The starting design is an antibody Fv directed at a lamin tail domain-containing protein from a Candidatus Bathyarchaeota archaeon.

Target: MTMNSYRINNPTNVTLNLMNPGSVAVALIAYHVKDSSGDQYANGNWSGPSIAPGAAISINIVIDGTAFTFHAGMYYTVEIVTLHRYFTFTIP

Starting design: VH: QVQLQQWGAGLLKPSETLSLTCGVYGESFSGYHYSWVRQPPGKRLEWIGEISFFGTTFYHPSLKSRVTISLDMSKNQFSLNLTSVTAADTAVYFCAREKPGNIFTPEPWGQGTLVTVSS VL: DIQMTQSPSFVSASVGDRVTITCRASQGNVFGVAWYQQKPGKAPKLVIYAADKLQSGVPSRFSGSGSGTEFTLTISSLQPEDFATYYCQHQYFTFSFGQGTKLEIK

Predicted complex (target, then binder):
């Protein structure tokens, strides 16, 4: 799975455009986010989409803003959890 | 320049718990994934499982009920516990670091620990 | 689970020879196959990843190719330090390893 693009919509919401280059559908079940300080937000009860082989989708990563917020020019790591493995992406 | 050093008891009796620790030196511990792989004598390598720097784990299905991999961020270490060992668990155990990038690419590896389960 | 089958299991070759090792997967993936070199008593060393990408610090005489379910590792001109056992690995879910190919001096 790859990230084609991202957009910071506001301090608690980032859109990721993800693509499944594989041959099997991928069901997304959780996401985790860390800022550069190591503070973490977790959504382990996420009703995430499934991405068909060769397809791209946009997903929203929403945080509560308690530990940190999204700011342009700051670094974040997003972990997307699936049934079979995790994938990580950096912002920017 | 990054180095992995591993330690733990190498001789166990059946039903005991295997416990190994791997320390990461020379580079940042954060931002990487970590894994354990074993090699029974004269046999192929077997992936045991992995842990992300978020603490998310995935284990080989055949070992899932007995295996735990943990991080200790304060010590720059990660560990393997395998419960209820038998002679079939006799192997050289390796820790490894995985580069970020979503492809399993363990490099570097620890020096290996021979674990023998006696009868 | 994914089965990885290497051929040949054993190669006897001389310094300077060209050697090709084949790996077949029971299922393909877009992540490809990794190749490892292992010497007795040592940890495996990554040589090739994602089917055809050379790991940093590995000599250019090593190359990888393949897609789908069939992959090859080629050493264009064997050196004395290349005599070892080589393993392929499927780089998707469970990361299954091949049974190995032992490369020995003739």
């Amino acid at each position: 799975m790859t990230m084609n693009s991202y957009r910071i919509n506001n301090p608690t919401n980032v859109t990721l455009n993800l693509m499944n280059p594989g041959s099997v559908a991928v069901a997304l079940i959780a996401y985790h986010v860390k800022d550069s300080s190591g503070d973490q937000y977790a959504n382990g009860n996420w009703s995430g989409p499934s991405i068909a082989p060769g397809a791209a989708i946009s997903i929203n990563i929403v945080i509560d803003g308690t530990a940190f917020t999204f700011h342009a020019g700051m670094y974040y790591t997003v972990e997307i959890v699936t049934l079979h493995r995790y994938f990580t992406f950096t912002i920017p | 320049q990054v180095q992995l050093q591993q330690w733990g008891a190498g001789l166990l009796k059946p039903s005991e718990t295997l416990s190994l620790t791997c320390g990461v030196y020379g580079e940042s511990f954060s931002g990487y994934h970590y894994s354990w792989v074993r090699q029974p004598p004269g046999k192929r390598l077997e992936w045991i499982g992995e842990i992300s720097f978020f603490g998310t784990t995935f284990y080989h299905p055949s070992l899932k009920s007995r295996v735990t991999i943990s991080l200790d961020m304060s010590k720059n270490q990660f560990s393997l516990n395998l419960t209820s060992v038998t002679a079939a668990d006799t192997a050289v155990y390796f820790c490894a670091r995985e580069k970020p990038g979503n492809i399993f690419t363990p490099e570097p590896w620890g020096q290996g620990t021979l674990v023998t389960v006696s009868s | 689970d994914i089965q990885m089958t290497q051929s040949p299991s054993f190669v006897s070759a001389s310094v300077g020879d060209r050697v090709t090792i084949t790996c077949r997967a029971s299922q393909g993936n877009v992540f490809g196959v990794a190749w490892y070199q292992q010497k007795p008593g040592k940890a495996p060393k990554l040589v090739i990843y994602a089917a055809d990408k050379l790991q940093s610090g590995v000599p250019s005489r090593f190359s990888g190719s393949g897609s789908g379910t069939e992959f090859t590792l080629t050493i264009s001109s064997l050196q004395p330090e290349d005599f070892a056992t080589y393993y392929c690995q499927h780089q998707y879910f469970t990361f299954s390893f091949g049974q190995g190919t032992k490369l020995e001096i003739k």

Numbering is sequential along each chain. Binder residues are labelled VH or VL, and all others belong to the target. Every structure and outcome here is computed, with nothing measured.

CDR-H2 lies across the target strands bearing K34, E79 and Y86, while CDR-H3 reaches F87. The light chain meets the loops at P21, G22, H84 and R85.

## Mutant 1

VH S52 hydrogen-bonds to E79 and, through a backbone contact, to Y86, which it also rests against. If VH S52L were made, would binding suffer?

Prediction: Yes, severely. No reliable binding arrangement emerges. Leucine lacks the hydroxyl for E79 and probably crowds Y86.

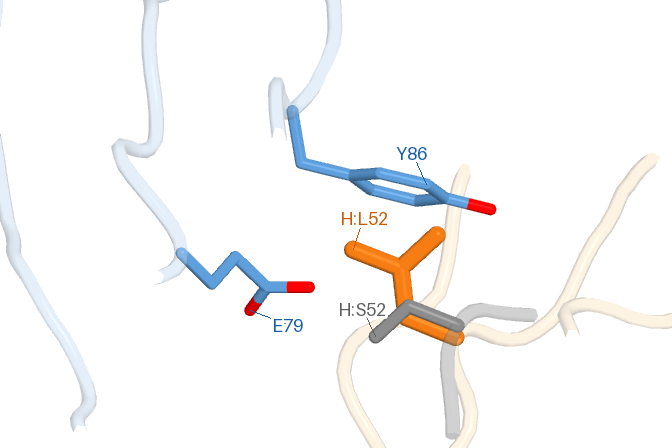
VH S52L overlaid on the incumbent's pose near E79 and Y86, with the old side chain gray, the new one orange and target residues blue. Here and below, any dashes link polar atoms that lie close in one sampled model; a bond that most other predictions lack is treated as absent in the text.

## Mutant 2

VH T56 hydrogen-bonds to E79 and touches V81 and Y86. Were the binder to carry VH T56S, how would it fare against the incumbent?

Prediction: Likely worse. Serine keeps E79 and Y86 but loses V81, and VH F58 loses L83. Threonine's methyl group seems to fill useful hydrophobic space.

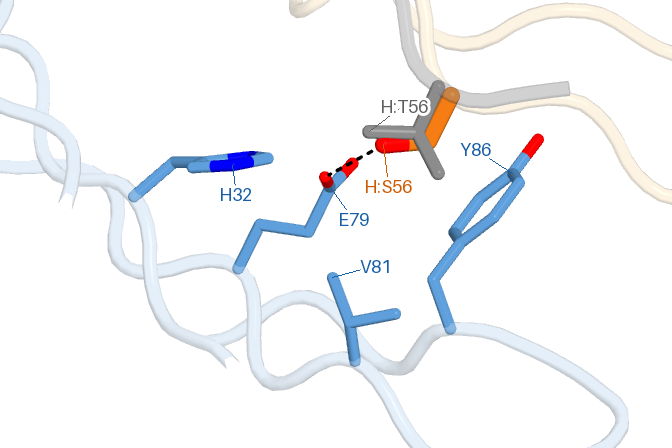
VH T56S with H32, E79, V81 and Y86.

## Mutant 3

VH F53 lies against K34 and T77, with a backbone hydrogen bond to K34. Is the interaction likely to be reinforced by VH F53W?

Prediction: No, likely undermined. Tryptophan touches both residues, but the hydrogen bond disappears, perhaps because the larger ring shifts the loop.

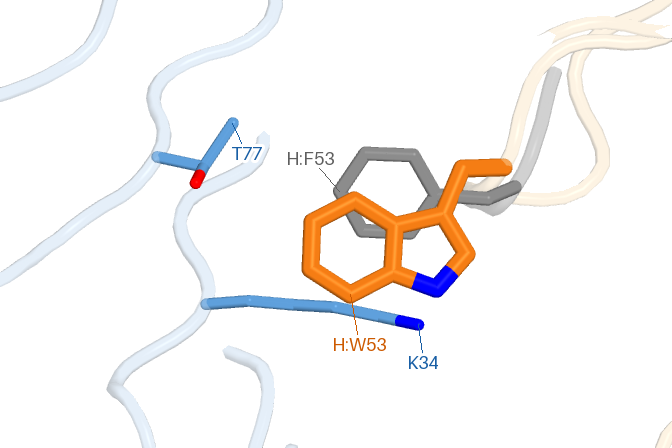
VH F53W with K34 and T77.

## Mutant 4

VH E50 and VH S52 flank Y86, the serine also bonding to E79. VH N102 touches F87, and VL F93 touches H84. Would binding suffer with VH E50K/S52T/N102I and VL F93I?

Prediction: Yes, badly. The complex cannot be modelled with confidence. Lysine may repel nearby R85, and threonine may crowd the serine's site, but neither is tested alone.

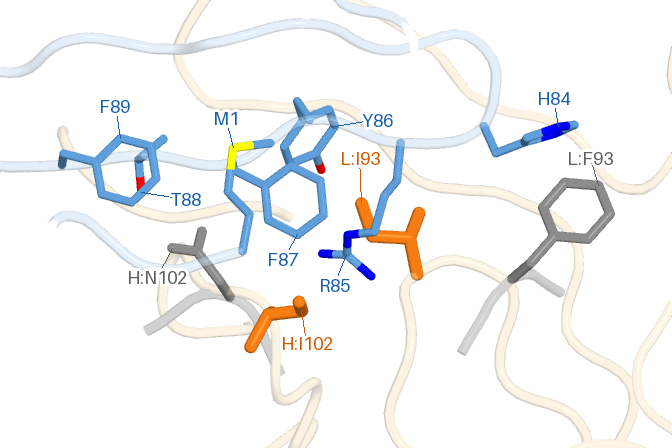
VH N102I and VL F93I overlaid on the incumbent's pose near H84 and F87.

## Mutant 5

VH F54 nestles among H32, V33, K34, Q40, T77 and E79. How would a binder carrying VH F54L compare with the incumbent?

Prediction: Likely far worse, with no dependable placement on the target. Leucine is also hydrophobic, so the site appears to need phenylalanine's particular size and flat shape.

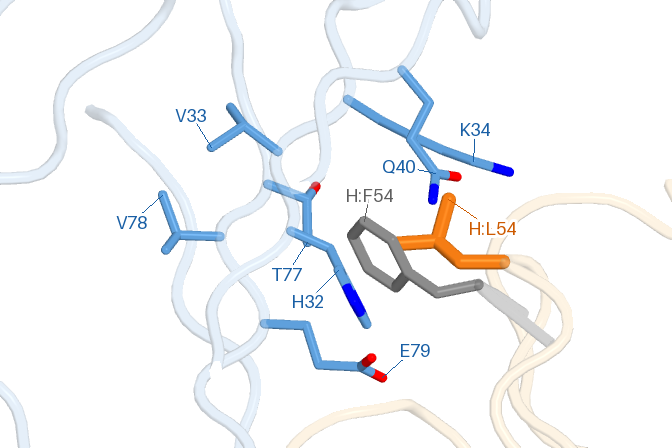
VH F54L overlaid on the incumbent's pose near H32, K34, Q40 and E79.

## Mutant 6

VH F53 contacts K34 and T77, and VL V30 contacts P21 and G22. VL N29 and VL Y92 have no consistent partner. Is the interaction likely to be reinforced by VH F53Q with VL N29Y/V30E/Y92F?

Prediction: Yes, likely reinforced, and this becomes the incumbent. VH Q53 hydrogen-bonds to K34. VL E30 keeps valine's contacts and adds a hydrogen bond to the G22 backbone, while the other new residues stay unengaged. Polar side chains may suit these edges, though the credit cannot be divided.

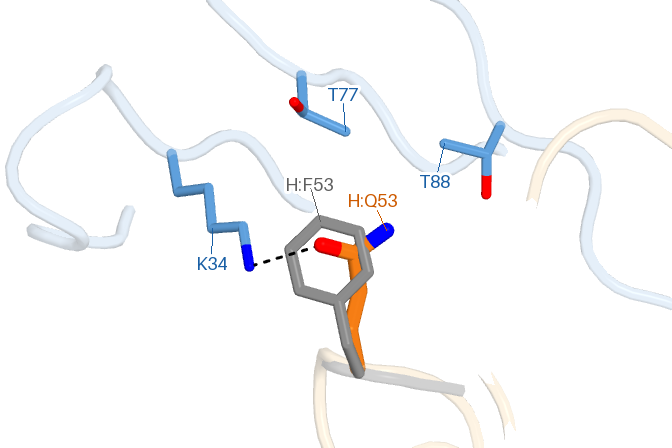
VH F53Q with K34, T77 and T88.

## Mutant 7

VH G31 grazes K34, VH F54 fills its site beside H32, and VL F92 has no regular contact. If VH G31S/F54W and VL F92L were introduced, would binding suffer?

Prediction: Yes, greatly. The binding geometry becomes uncertain. Tryptophan may be too large for the phenylalanine's site, although its companions could contribute.

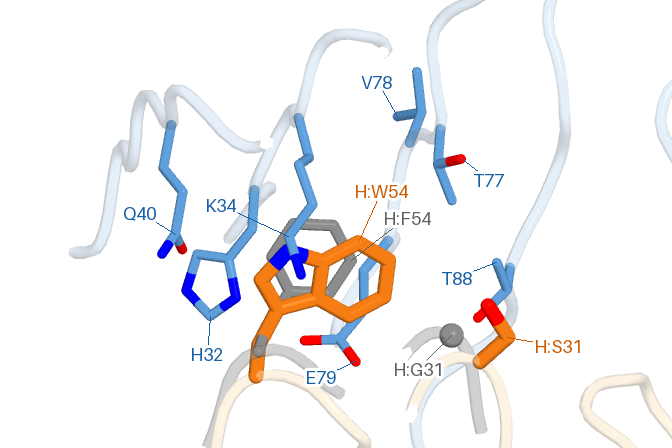
VH F54W/G31S with H32, K34, Q40 and E79.

## Mutant 8

VH F54 sits between H32 and T77. VH E98 skims R85, VL G28 skims S23, and VL Y29 makes no lasting contact. Were the binder to carry VH F54N/E98Q and VL G28T/Y29W, how would it fare?

Prediction: Likely much worse than the incumbent. No convincing complex forms in the model. Losing the phenyl ring is a plausible cause, since VH F54L alone has a similar effect.

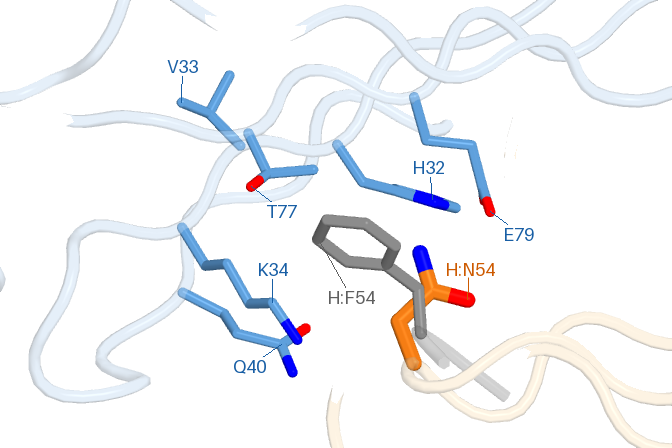
VH F54N overlaid on the incumbent's pose near H32, K34 and T77.

## Mutant 9

VH H33 rests against Y86. Is the interaction likely to be reinforced by VH H33N?

Prediction: Yes, likely greatly reinforced, making this the incumbent. Asparagine still touches Y86, and VH S52 loses its backbone hydrogen bond there. These changes do not explain the gain, though a smaller side chain may let Y86 settle more comfortably.

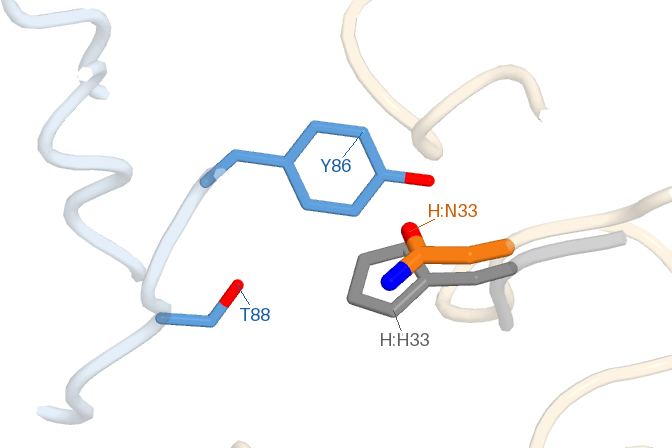
VH H33N with Y86 and T88.

## Mutant 10

In the incumbent, VH E50 forms a salt bridge with R85 and a hydrogen bond with Y86. VH N33 touches Y86, VH T56 meets E79, V81 and Y86, and VL F95 touches R85. Would binding suffer with VH N33Y/E50R/T56S and VL F95L?

Prediction: Yes, heavily, and the model finds no trustworthy fit. Arginine probably repels R85, tyrosine may crowd Y86, and VH T56S is already unfavorable alone.

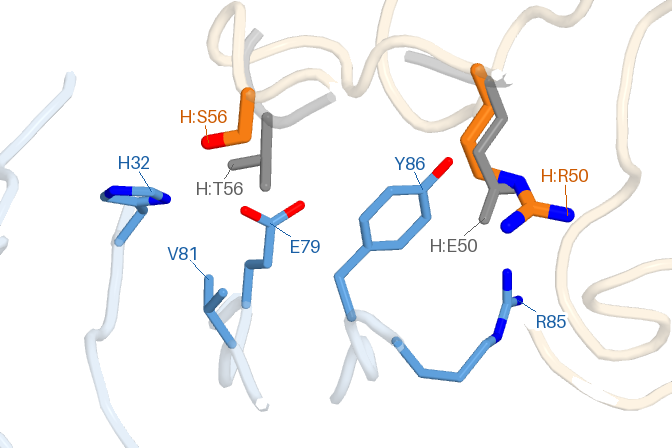
VH T56S/E50R overlaid on the incumbent's pose near E79, V81, R85 and Y86.

## Mutant 11

VH E50 pairs with R85, VH I51 brushes Y86, and VH S52 and VH T56 both hydrogen-bond to E79. How would a binder with VH E50Y/I51S/S52R/T56D compare with the incumbent?

Prediction: Likely far worse. Its position on the target is unresolved. The mutations remove the salt bridge and both hydroxyls serving E79, and put an acid beside that glutamate. Any of these could matter.

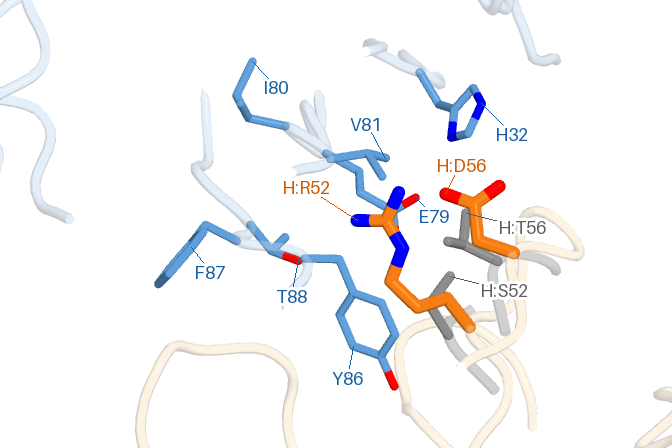
VH S52R/T56D overlaid on the incumbent's pose near E79, V81 and Y86.

## Mutant 12

VH E50 engages R85 and Y86, VH F54 occupies the site by H32, and VL F93 touches H84. Is the interaction likely to be reinforced by VH E50Y/F54Y with VL F93S?

Prediction: No, likely severely undermined, with no credible docking. Even an added hydroxyl may not fit at VH 54, but the lost salt bridge and the shortened light-chain residue are also suspects.

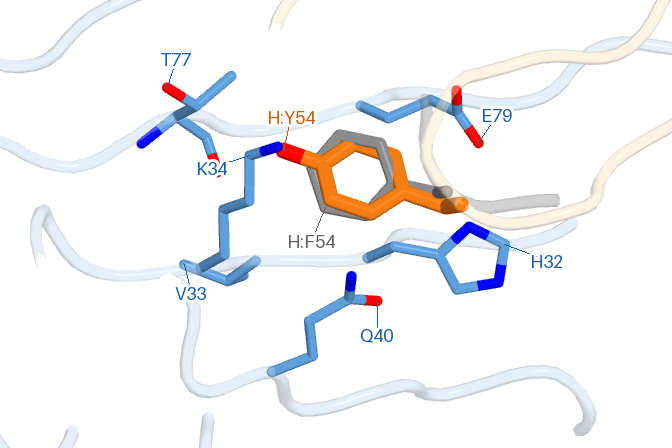
VH F54Y overlaid on the incumbent's pose near H32, K34, Q40 and E79.

## Mutant 13

VH Q53 hydrogen-bonds to K34, while VH N102 touches F87 and bonds to the T88 backbone. VL E30 touches G22, and VL F93 touches H84. If VH Q53L/N102D and VL E30S/F93L were made, would binding suffer?

Prediction: Yes, greatly, though the binder still docks. VH L53 bonds to K34 only through backbone. VH D102 touches M1 and F87 but loses the T88 bond, possibly because aspartate lacks the amide donor. VL S30 bonds to the P21 backbone, VL L93 keeps H84, and VH P100 gains T88. The lost side-chain hydrogen bonds may outweigh the additions.

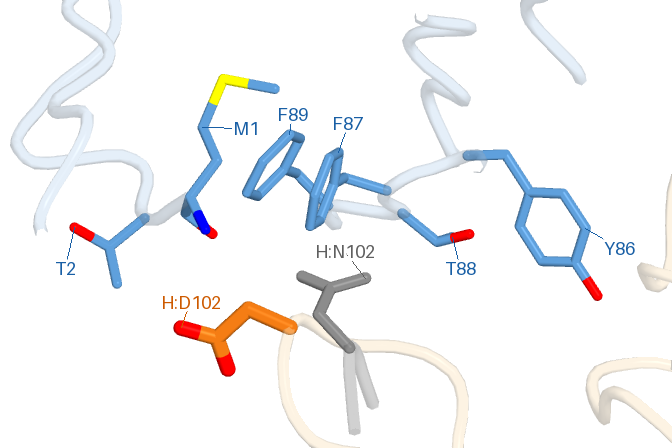
VH N102D with M1, F87 and T88.

## Mutant 14

VH S52 hydrogen-bonds to E79 and sits against Y86. Were the binder to carry VH S52R alone, how would it fare?

Prediction: Likely far worse than the incumbent, with no well-defined complex. Arginine could in principle pair with E79, but this position seems to have room only for a very small side chain.

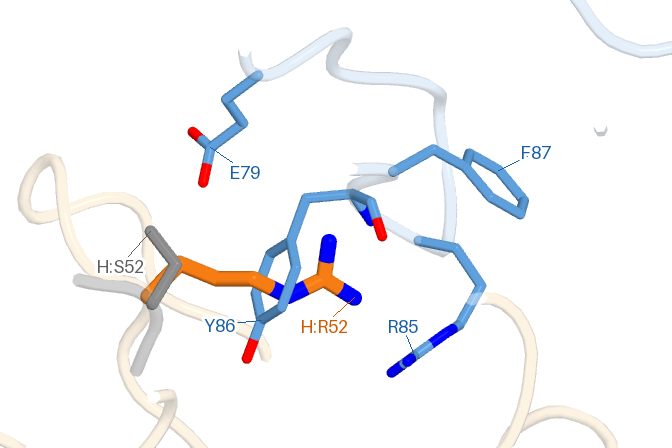
VH S52R overlaid on the incumbent's pose near E79 and Y86.

## Mutant 15

VH P106 has no persistent target contact, VL F93 touches H84, and VL F95 touches R85. Is the interaction likely to be reinforced by VH P106F with VL F93L/F95I?

Prediction: Yes, likely reinforced, and this mutant becomes the incumbent. VH F106 stays unengaged, VL L93 keeps H84, and VL I95 only grazes R85. Hydrogen bonds appear elsewhere: VH N33 to T88, and backbone bonds from VH S30 to K34 and VH I51 to Y86. Together, the mutations may reseat the heavy-chain loops.

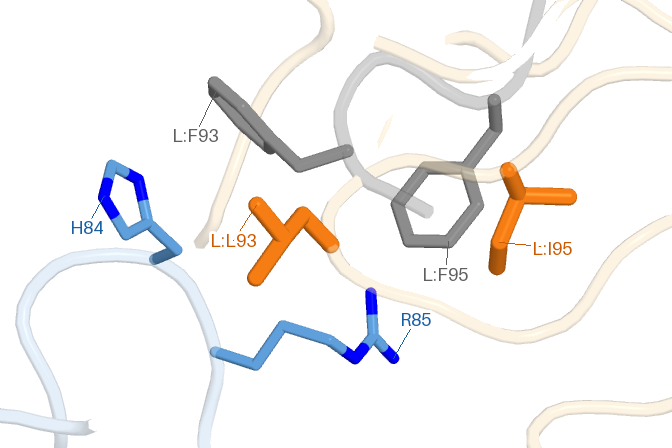
VL F93L/F95I with H84 and R85.

## Mutant 16

VH S52 meets E79 and Y86, VH F58 spans V81, L83, H84, R85 and Y86, and VL L93 touches H84. Would binding suffer with VH S52F/F58S and VL L93E?

Prediction: Yes, sharply. No clear binding mode remains. Likely contributors are added bulk at VH 52 and the loss of a broad aromatic surface at VH 58.

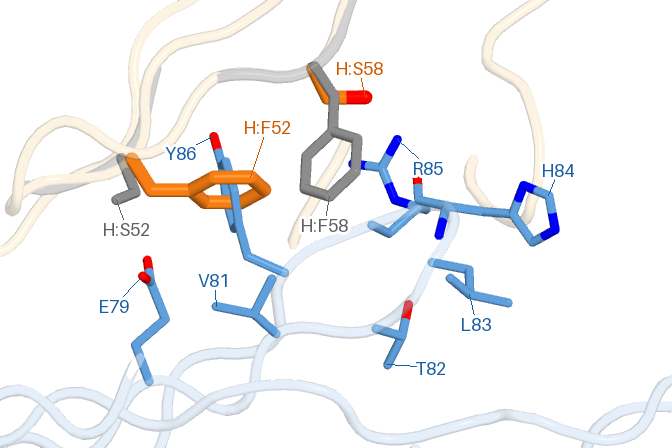
VH F58S/S52F overlaid on the incumbent's pose near E79, V81, L83 and Y86.

## Mutant 17

VH E50 binds R85 and Y86, VH F54 fills the site by H32 and E79, and VH F104 covers R85, Y86 and F87. How would a binder carrying VH E50I/F54E/F104H compare with the incumbent?

Prediction: Likely far worse, and it cannot be placed reliably. Removing the salt bridge, setting an acid near E79 and making VH 104 more polar could each contribute.

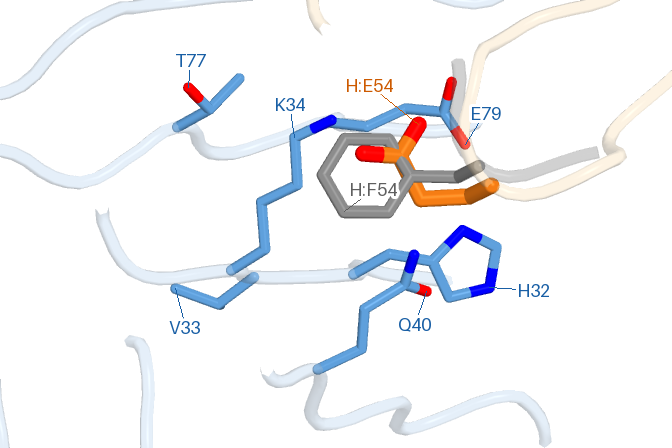
VH F54E overlaid on the incumbent's pose near H32, K34 and E79.

## What the target asks of a binder

The best design is mutant 15, which carries VH H33N/F53Q/P106F and VL N29Y/V30E/Y92F/F93L/F95I. Its interface is confidently modelled, and it is predicted to bind far better than the start.

Final design: VH: QVQLQQWGAGLLKPSETLSLTCGVYGESFSGYNYSWVRQPPGKRLEWIGEISQFGTTFYHPSLKSRVTISLDMSKNQFSLNLTSVTAADTAVYFCAREKPGNIFTFEPWGQGTLVTVSS VL: DIQMTQSPSFVSASVGDRVTITCRASQGYEFGVAWYQQKPGKAPKLVIYAADKLQSGVPSRFSGSGSGTEFTLTISSLQPEDFATYYCQHQFLTISFGQGTKLEIK

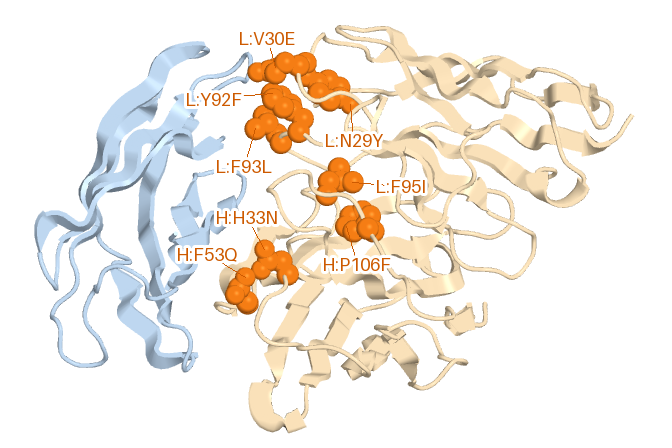
The final complex, with the target pale blue, the binder pale orange and side chains that differ from the start as orange spheres.

The predictions favor an interface built on CDR-H2: phenylalanine at VH 54 for the site by H32, a small serine at VH 52 for E79, and threonine at VH 56 for both E79 and V81. Beside Y86, they favor asparagine over histidine at VH 33, the only gain traced to a single mutation.

Evidence from combined mutations is less direct. It supports an acid at VH 50 for R85, phenylalanines at VH 58 and VH 104 around Y86, and amides at VH 53 and VH 102 for K34 and the T88 backbone. The light chain appears more tolerant, accepting glutamate at VL 30 and aliphatic residues at VL 93 and VL 95.

The predictions argue against enlarging VH 52, replacing VH F54, trimming VH T56, putting tryptophan at VH 53, or giving up the negative charge opposite R85.